# Reading a nanobody interface, one mutant at a time

The target is a DUF493 domain-containing protein from Fibrobacter sp., possibly just one domain of it.

Target sequence: MTQQKKAQITYPCNWTYKIIGLNKKSMIDASQAILNHHSYSLKDSNSSKSGKYISLEINLIVQNEEQRNNIYKEFVQHESIKMVI

Starting nanobody: DVQLVESGGGLVHPGGSLRLSCAASGRTFSTFAMGWFRQAPGKDREFVAAINKDGELTYYADSVQGRFTISRDNDKNSVYLQMNSLKPEDTAVYYCAASDGLGKGMRRPQVDYWGRGTQVTVSS

In silico complex, binder last:
Amino acid sequence: MTQQKKAQITYPCNWTYKIIGLNKKSMIDASQAILNHHSYSLKDSNSSKSGKYISLEINLIVQNEEQRNNIYKEFVQHESIKMVI
Amino acid sequence: DVQLVESGGGLVHPGGSLRLSCAASGRTFSTFAMGWFRQAPGKDREFVAAINKDGELTYYADSVQGRFTISRDNDKNSVYLQMNSLKPEDTAVYYCAASDGLGKGMRRPQVDYWGRGTQVTVSS
């Protein structure tokens, strides 16, 4: 029985993080602090329709898996970020 | 190690409902974010829903928003997916997922544990 292989990701590549929290300003500030000296885009997500939580999409070019994982960990650890998807 | 076992899948007519369950064994269930993903034949596994460790935050893919409800019971080490108003496009194998991400992460490459999956088929 063949195991499903993980998709290989070729770097550098475009990567999107979806971050969820309660306050848009603090989440934007968190993104700026985490992505200091990186070029990235940030936009509202349509998935914020519930009205209580705010969802933002962060898009940037990641150079390798280590960078991608480190950014993910920094978002997960930030007090203003309640979930990363 | 954590084992995840899904149940509750089956065959249902369009418009019908199913409730999926995922029982976790092992330690530290209450510290994980939990989620559901699904995979239709020939497609990549896609995000369906996530719930943080405390159960206070739930998040849904656009395609299921308003029809599916994720919940968890930390006393029973279980997570659930209530699936209402089912459509043929919901047909897939549904996988339970757990991530340590400080109880806040459910990005597919960062999922730590997967269940074996349960088949959901929505057909006339």
């Amino acid at each position: 029985m063949t195991q499903q292989k993980k998709a290989q990701i070729t770097y550098p590549c475009n990567w999107t993080y979806k971050i969820i929290g309660l306050n848009k300003k603090s989440m934007i500030d968190a993104s700026q602090a985490i992505l200091n000296h990186h070029s990235y885009s940030l936009k509202d997500s349509n998935s914020s329709k519930s009205g209580k939580y705010i969802s933002l999409e962060i898009n940037l070019i990641v150079q390798n898996e280590e960078q991608r994982n480190n950014i993910y960990k920094e978002f997960v650890q930030h007090e203003s970020i309640k979930m990363v998807i | 190690d954590v084992q995840l076992v899904e149940s509750g899948g089956g065959l249902v007519h369009p418009g019908g409902s199913l409730r999926l369950s995922c029982a976790a064994s092992g330690r530290t269930f209450s510290t994980f974010a939990m989620g559901w993903f699904r995979q239709a034949p020939g497609k990549d596994r896609e995000f369906v829903a996530a719930i943080n460790k405390d159960g206070e935050l739930t998040y849904y893919a656009d395609s299921v928003q308003g029809r599916f409800t994720i919940s968890r019971d930390n006393d029973k080490n279980s997570v659930y997916l209530q699936m209402n108003s089912l459509k043929p496009e919901d047909t897939a194998v549904y996988y339970c997922a757990a991530s340590d991400g400080l109880g806040k992460g459910m990005r597919r490459p960062q999922v730590d544990y997967w269940g074996r999956g349960t088949q959901v088929t929505v057909s006339s």

All structures and binding outcomes here come from computation, not measurement. Numbering runs sequentially along each chain, without an antibody numbering scheme.

The nanobody starts with CDR2 against the target's strands, near Lys18, Ile20, Met83 and Ile85. Its CDR3 forms backbone hydrogen bonds with target Val84 and lies along the helix running from Arg68 to Gln77. Each mutant changes the nanobody and is compared with the parent, the best design so far.

## 1. p.Asn52Leu

Asn52, in CDR2, only grazes target Met83. Does p.Asn52Leu improve or worsen binding?

Prediction: it worsens it.

The mutant has no reliable pose and is dropped. Asparagine may help shape the loop, but its faint contact doesn't explain the loss.

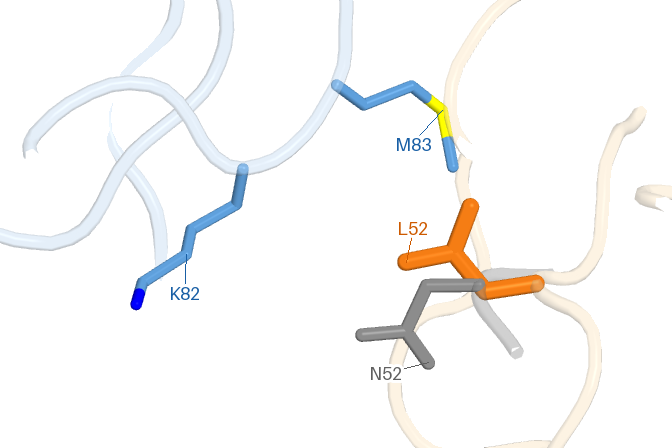
Close-up of p.Asn52Leu near target Lys82 and Met83, with the old side chain gray, the new one orange and target residues blue. The close-ups each come from a single predicted structure, whose polar contacts are dashed; the text counts only contacts that most of the models share.

## 2. p.Lys104Asp and p.Gln110Val

In CDR3, Lys104 hydrogen-bonds to the backbone of target Val76, His78 and Ile81, touches Val76 and Lys82, and pairs backbones with Val84. Gln110 hydrogen-bonds to target Asn69 and touches Tyr72. Is p.Lys104Asp with p.Gln110Val an upgrade?

Prediction: no, a downgrade.

No dependable pose emerges, and the parent stays. Lysine's positive tip suits the carbonyls at a helix end, which would repel aspartate. That is a plausible cause, though neither change is tested alone.

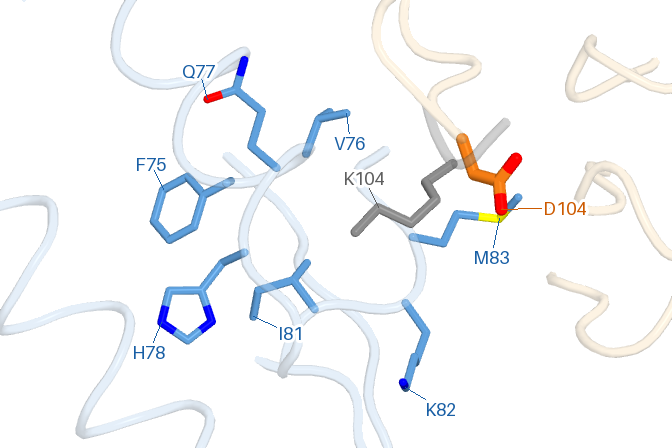
The p.Lys104Asp change, laid onto the parent's pose, near target Val76, His78 and Ile81.

## 3. p.Gly101Val

Gly101, in CDR3, brushes target Tyr72 and Val76. Is p.Gly101Val likely to gain or lose affinity?

Prediction: likely neither; affinity probably holds.

Valine rests against target Val76, but this extra contact seems to add little. Glycine stays.

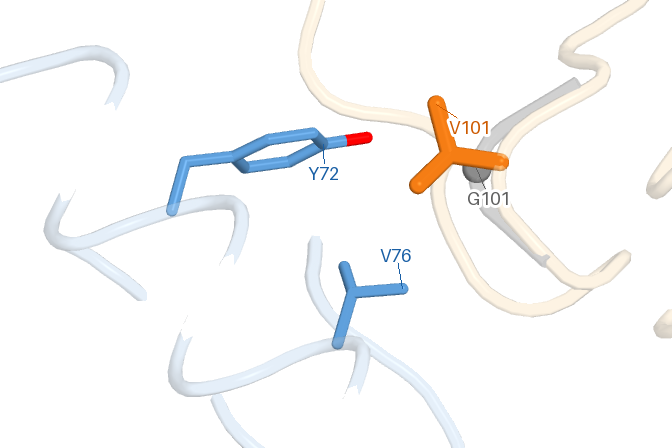
The p.Gly101Val change beside target Tyr72 and Val76.

## 4. p.Tyr59Ser

Tyr59, in CDR2, lies against target Lys18, Ile20, Ser47 and Ile85, hydrogen-bonding to Lys18 and Ser47. Does p.Tyr59Ser bring stronger binding than the parent's?

Prediction: no, binding weakens.

The pose becomes uncertain, and tyrosine stays. Serine keeps a hydroxyl but is probably too short to cover the target's two isoleucines.

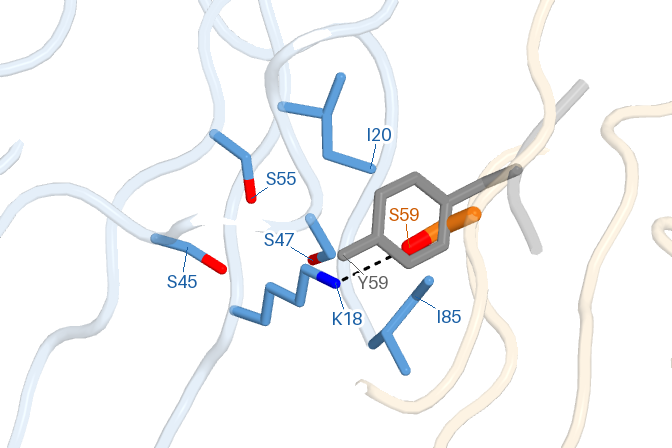
The p.Tyr59Ser change among target Lys18, Ile20, Ser47 and Ile85.

## 5. p.Arg108Leu

Arg108, in CDR3, makes no lasting contact with the target. Will p.Arg108Leu help or hurt binding?

Prediction: it helps, and this mutant becomes the parent.

Leucine makes no lasting contact either, and the nanobody's Tyr59 loses its hydrogen bond to target Lys18. The contacts don't explain the gain; an effect on loop shape or charge is possible.

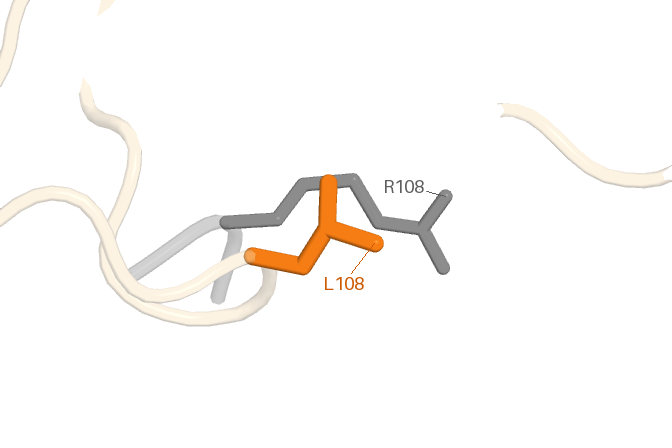
The p.Arg108Leu change, with no target residue close enough to draw.

## 6. p.Thr58Tyr

Thr58, in CDR2, has no stable contact with the target. Is p.Thr58Tyr an upgrade?

Prediction: no, a downgrade.

Tyrosine just skims target Lys49, which offers no clear reason for the loss. Threonine stays.

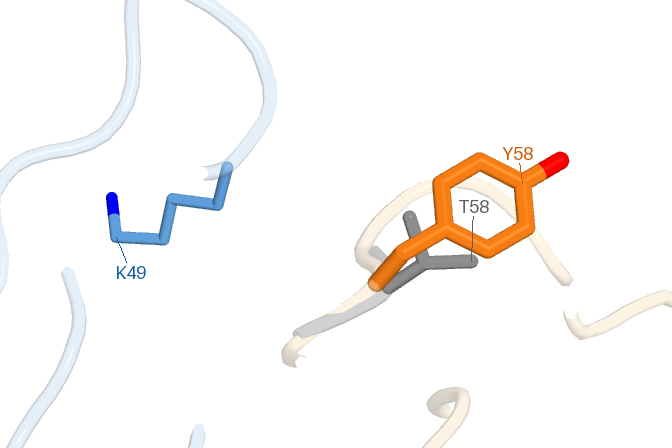
The p.Thr58Tyr change near target Lys49.

## 7. p.Leu57Ile

Leu57, in CDR2, nestles against target Ile20, Tyr53, Lys82 and Met83. Should p.Leu57Ile gain or lose affinity?

Prediction: probably neither, so leucine stays.

Isoleucine keeps all but Ile20. The nanobody's Asn52 replaces its Ala50 against target Met83, and its Glu56 gains a backbone hydrogen bond to target Tyr53. A similar hydrophobic side chain apparently serves equally well.

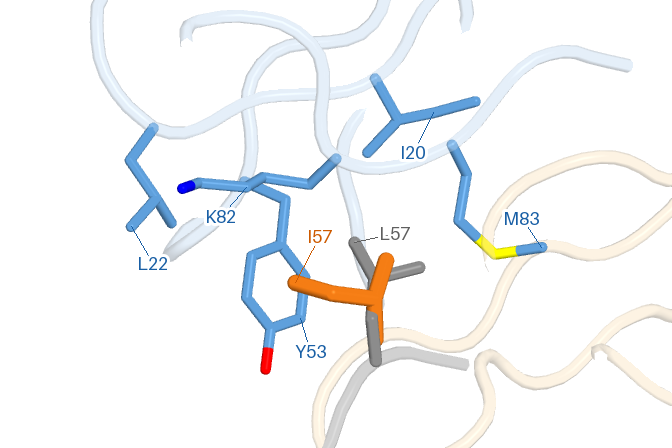
The p.Leu57Ile change among target Ile20, Tyr53, Lys82 and Met83.

## 8. p.Arg107Ala and p.Gln110Met

In CDR3, Arg107 touches target Trp15, Tyr72 and Ile85 and hydrogen-bonds to the Thr16 backbone. Gln110 hydrogen-bonds to target Asn69 and touches Tyr72. Do p.Arg107Ala and p.Gln110Met together strengthen binding?

Prediction: yes, stronger binding results, and both are carried forward.

Alanine still reaches target Tyr72 and Ile85, while methionine lies along Asn69 and Tyr72. Both side chains give up their hydrogen bonds, so this partly aromatic patch may prefer nonpolar partners. Neither change can be credited alone.

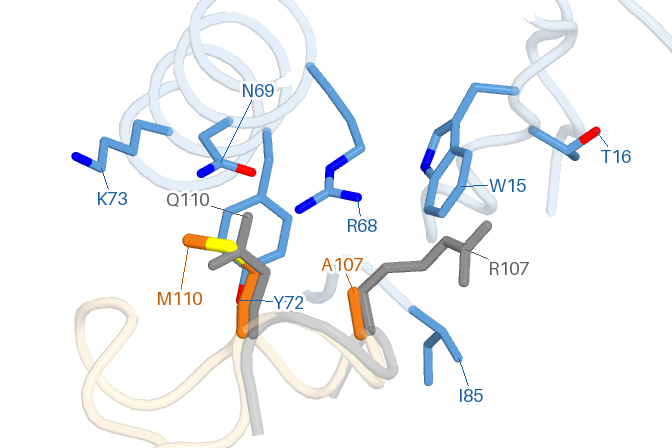
The p.Arg107Ala and p.Gln110Met changes near target Trp15, Asn69, Tyr72 and Ile85.

## 9. p.Ser99Thr and p.Gly105Arg

In CDR3, Ser99 grazes target Tyr72, and Gly105 lightly meets Tyr72, Val76 and Val84. Does p.Ser99Thr with p.Gly105Arg improve or worsen binding?

Prediction: neither; it looks neutral.

Threonine makes no lasting contact, while arginine leans on target Val76. The nanobody's Ala50, Leu102 and Ala107 lose touch with target Met83, Gln77 and Ile85, respectively. Gains and losses may cancel, and the parent stays.

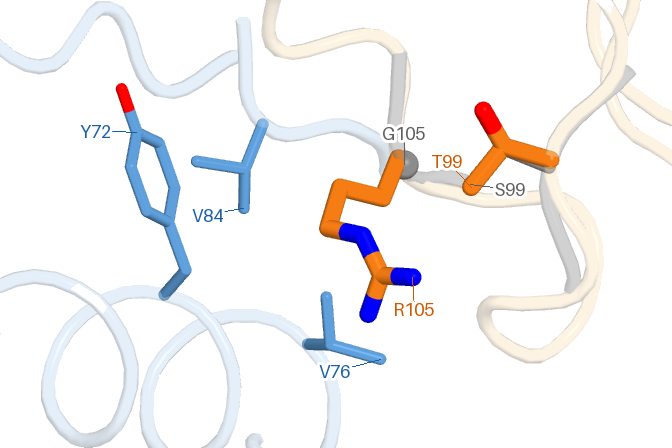
The p.Gly105Arg and p.Ser99Thr changes near target Tyr72, Val76 and Val84.

## 10. p.Tyr59Lys

In the current parent, Tyr59 touches target Lys18, Ile20, Ser55 and Ile85 and hydrogen-bonds to Ser55. Is p.Tyr59Lys an upgrade?

Prediction: no, more of a sidegrade, so tyrosine stays.

Lysine reaches target Ile20, Met83 and Ile85, its long hydrocarbon stem probably standing in for the ring. Elsewhere, the nanobody's Pro109 picks up target Tyr72, and Met110 trades target Asn69 for Val76 and Val84.

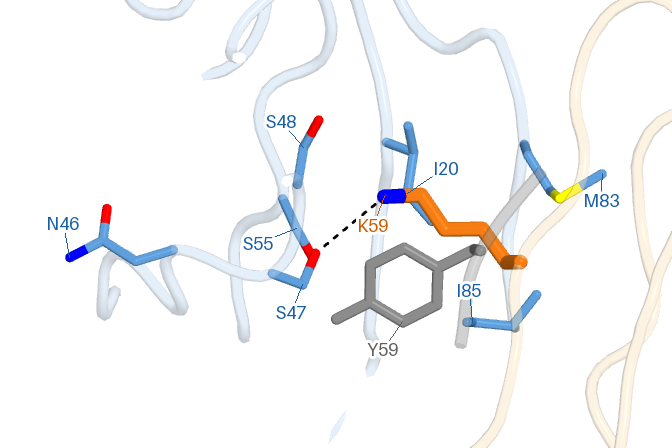
The p.Tyr59Lys change near target Ile20, Ser55, Met83 and Ile85.

## 11. p.Pro109Tyr

Pro109, in CDR3, sits against target Trp15 and Arg68. Is p.Pro109Tyr likely to gain or lose affinity?

Prediction: likely to gain, making this the new parent.

Tyrosine keeps both contacts, adds target Tyr72 and hydrogen-bonds to Trp15, although the nanobody's Tyr59 slips off target Lys18. A broad ring with a polar tip plausibly suits these aromatic and arginine neighbors.

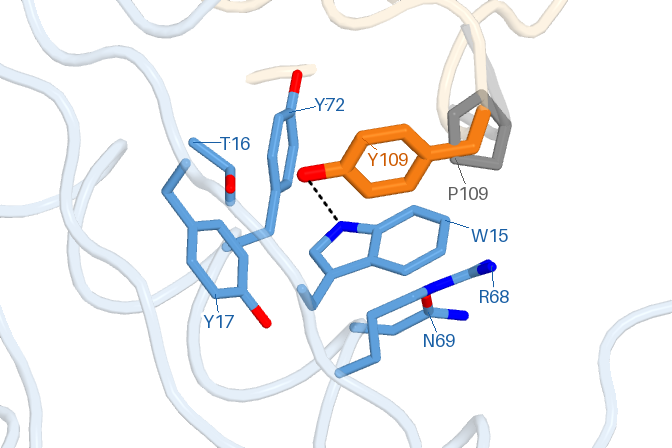
The p.Pro109Tyr change among target Trp15, Arg68 and Tyr72.

## 12. p.Leu57Gly

Leu57 now touches target Tyr53, Lys82 and Met83. Does p.Leu57Gly bind more strongly than the parent?

Prediction: no, binding weakens, and leucine stays.

Glycine only brushes target Tyr53, and the nanobody's Tyr59 loses its hydrogen bond to target Ser55. Since isoleucine is tolerated, this spot seems to need hydrophobic bulk.

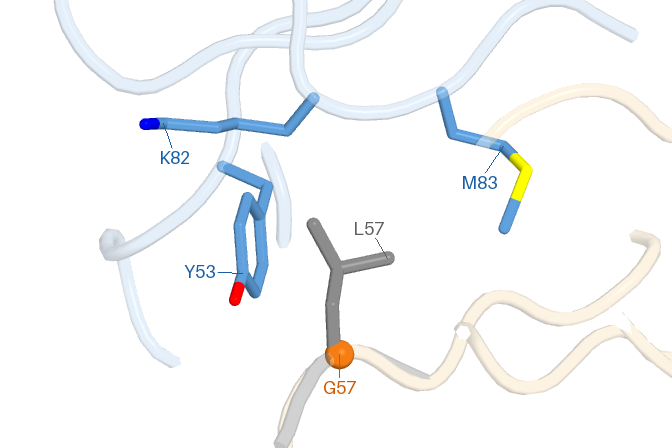
The p.Leu57Gly change beside target Tyr53, Lys82 and Met83.

## 13. p.Tyr59Phe

Tyr59 now covers target Ile20, Ser55 and Ile85, hydrogen-bonding to Ser55. Will p.Tyr59Phe help or hurt binding?

Prediction: neither; it looks neutral, and tyrosine stays.

Phenylalanine loses the hydrogen bond but keeps those neighbors and adds target Lys18. With the serine and lysine results, this suggests that nonpolar reach matters more than the hydroxyl.

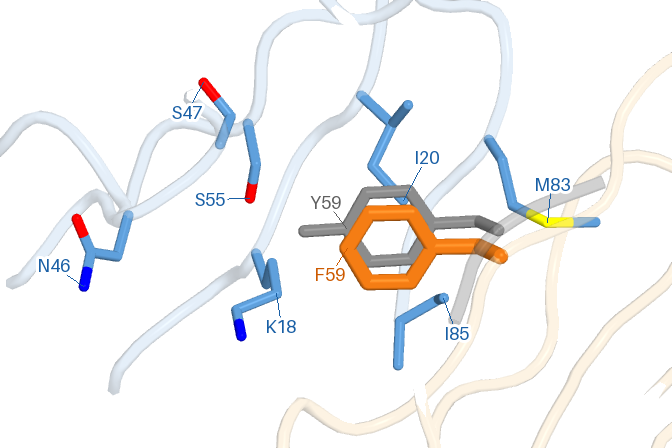
The p.Tyr59Phe change among target Lys18, Ile20, Ser55 and Ile85.

## 14. p.Ala50Leu and p.Tyr59Phe

Ala50, in CDR2, touches target Met83, while Tyr59 meets target Ile20, Ser55 and Ile85. Is p.Ala50Leu with p.Tyr59Phe an upgrade?

Prediction: no, a downgrade, and both are dropped.

Leucine contacts target Met83 and Ile85, while phenylalanine holds only Ile20 and Ile85. Because p.Tyr59Phe alone looks neutral, suspicion falls on the leucine.

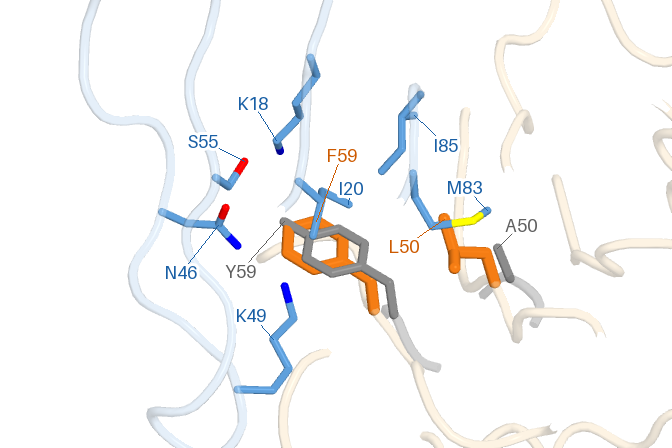
The p.Tyr59Phe and p.Ala50Leu changes near target Ile20, Ser55, Met83 and Ile85.

## 15. p.Ala50Leu

Ala50 rests against target Met83. On its own, should p.Ala50Leu gain or lose affinity?

Prediction: it is likely to lose affinity, so alanine stays.

Leucine still touches target Met83, but the nanobody's Tyr59 gains contact with target Tyr53 and loses its Ser55 hydrogen bond. Extra bulk probably crowds the area and shifts the CDR2 fit.

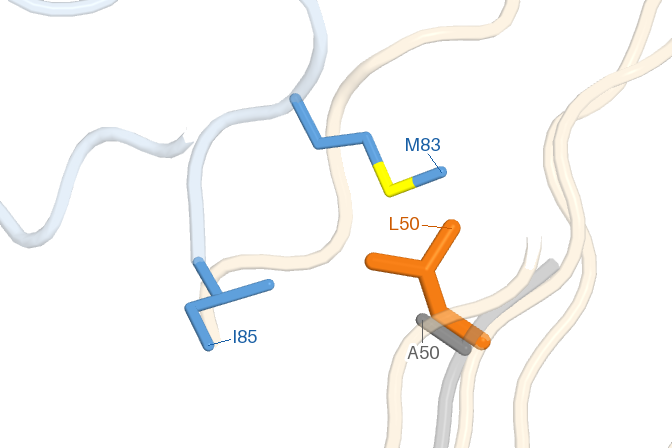
The p.Ala50Leu change beside target Met83 and Ile85.

## 16. p.Leu102His and p.Met106Trp

In CDR3, Leu102 touches target Val76 and Gln77, and Met106 makes backbone hydrogen bonds with target Tyr72 and Val84. Do p.Leu102His and p.Met106Trp together strengthen binding?

Prediction: no, binding weakens sharply, and the parent stays.

Both new residues keep the old contacts, and tryptophan adds target Met83, as does the nanobody's Tyr59. However, the hydrogen bonds from Tyr59 to target Ser55 and Tyr109 to target Trp15 disappear, and Ala107 leaves target Ile85. Tryptophan may wedge the surfaces apart, or histidine may suit Val76 poorly; the pair leaves this unresolved.

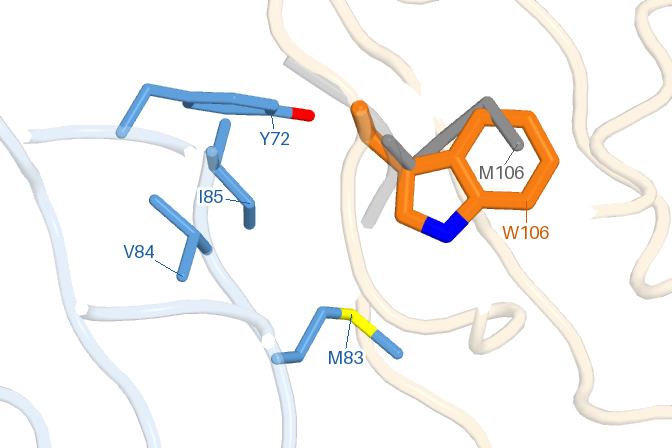
The p.Met106Trp change among target Tyr72, Met83, Val84 and Ile85.

## 17. p.Gly101Asn

Gly101 now grazes only target Val76. Does p.Gly101Asn improve or worsen binding?

Prediction: neither; it looks neutral, and glycine stays.

Asparagine settles against target Tyr72 and Val76, and the nanobody's Tyr59 regains target Lys18. As with valine, there seems to be room here but little reward for filling it.

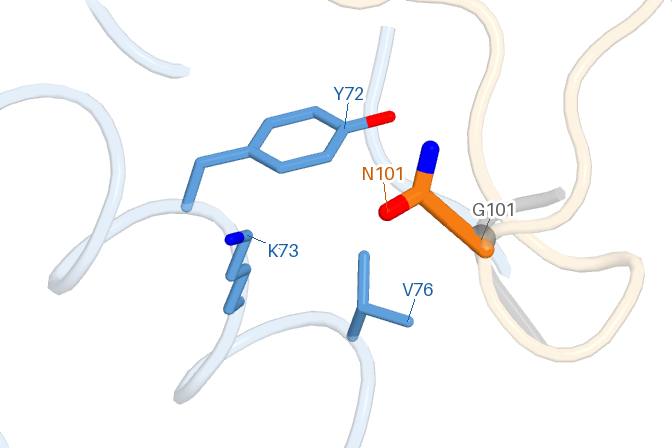
The p.Gly101Asn change near target Tyr72, Lys73 and Val76.

## 18. p.Ile51Arg and p.Ala107Gly

Ile51, in CDR2, skims target Met83, while Ala107 touches target Tyr72 and Ile85. Is p.Ile51Arg with p.Ala107Gly an upgrade?

Prediction: no, more of a sidegrade, and neither is kept.

Arginine also just skims Met83, and glycine swaps alanine's contacts for a backbone hydrogen bond to target Tyr72. The nanobody's Tyr59 touches and hydrogen-bonds to target Lys18. Its Tyr109 gains target Ile9 but loses Tyr72 and the Trp15 hydrogen bond. These shifts may offset one another.

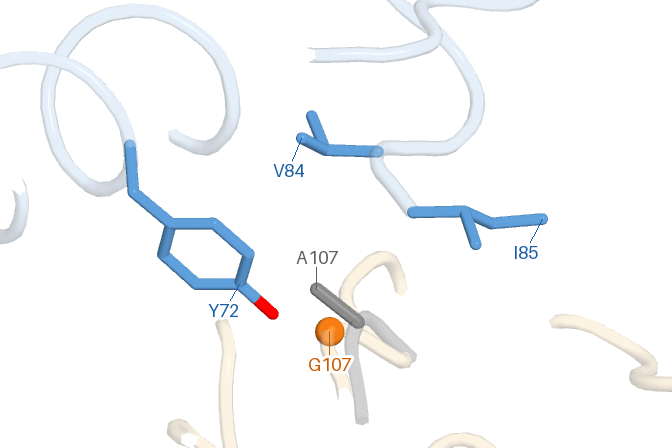
The p.Ala107Gly change near target Tyr72, Val84 and Ile85.

## 19. p.Tyr109Ile

Tyr109 lies against target Trp15, Arg68 and Tyr72, hydrogen-bonding to Trp15. Is p.Tyr109Ile likely to gain or lose affinity?

Prediction: likely to lose, so tyrosine stays.

Isoleucine keeps target Trp15 and Arg68 and adds contact and a backbone hydrogen bond with Lys6, while the nanobody's Tyr59 regains target Lys18. Like proline, though, isoleucine lacks the aromatic ring and hydroxyl that seem to suit this spot.

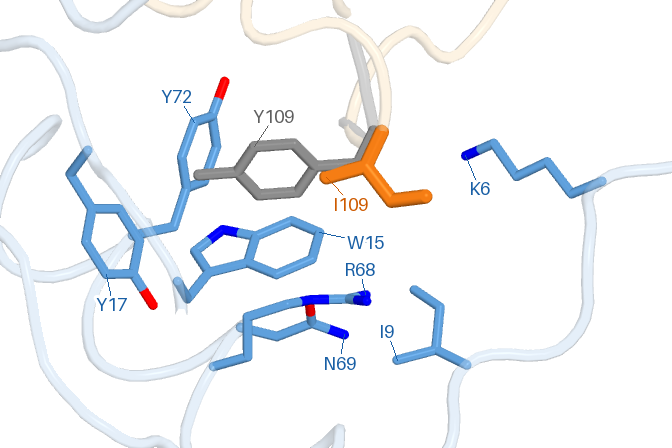
The p.Tyr109Ile change near target Lys6, Trp15, Arg68 and Tyr72.

## The best design

The best design is mutant 11, carrying p.Arg107Ala, p.Arg108Leu, p.Pro109Tyr and p.Gln110Met, all in CDR3. It is predicted to bind far better than the start, with a confidently modelled interface.

Final nanobody: DVQLVESGGGLVHPGGSLRLSCAASGRTFSTFAMGWFRQAPGKDREFVAAINKDGELTYYADSVQGRFTISRDNDKNSVYLQMNSLKPEDTAVYYCAASDGLGKGMALYMVDYWGRGTQVTVSS

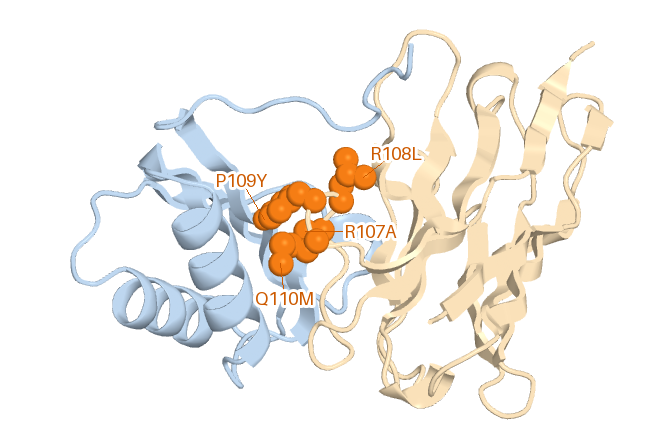
The whole final complex, with the target pale blue, the nanobody pale orange and side chains that differ from the start as orange spheres.

## What this target wants

On the target's strands, the predictions favor nonpolar cover over Ile20, Met83 and Ile85. In the nanobody, that means small alanine at 50, leucine or isoleucine at 57, and a long or aromatic side chain at 59, where tyrosine, phenylalanine and lysine all serve.

In CDR3, the favored design keeps Lys104 at the end of the target helix and the backbones of 104 and 106 paired with target Val84. Around target Trp15, Arg68 and Tyr72, the predictions prefer tyrosine at 109, with alanine at 107 and methionine at 110 supported as a pair. They also favor leucine over arginine at 108, for reasons the contacts don't reveal.

The predictions argue against shrinking 57 to glycine or 59 to serine, and against leucine at 50 or 52, tyrosine at 58 and isoleucine at 109. They also disfavor Asp104 with Val110 and, most strongly, His102 with Trp106. Added contact alone, as at 101, brings no predicted gain.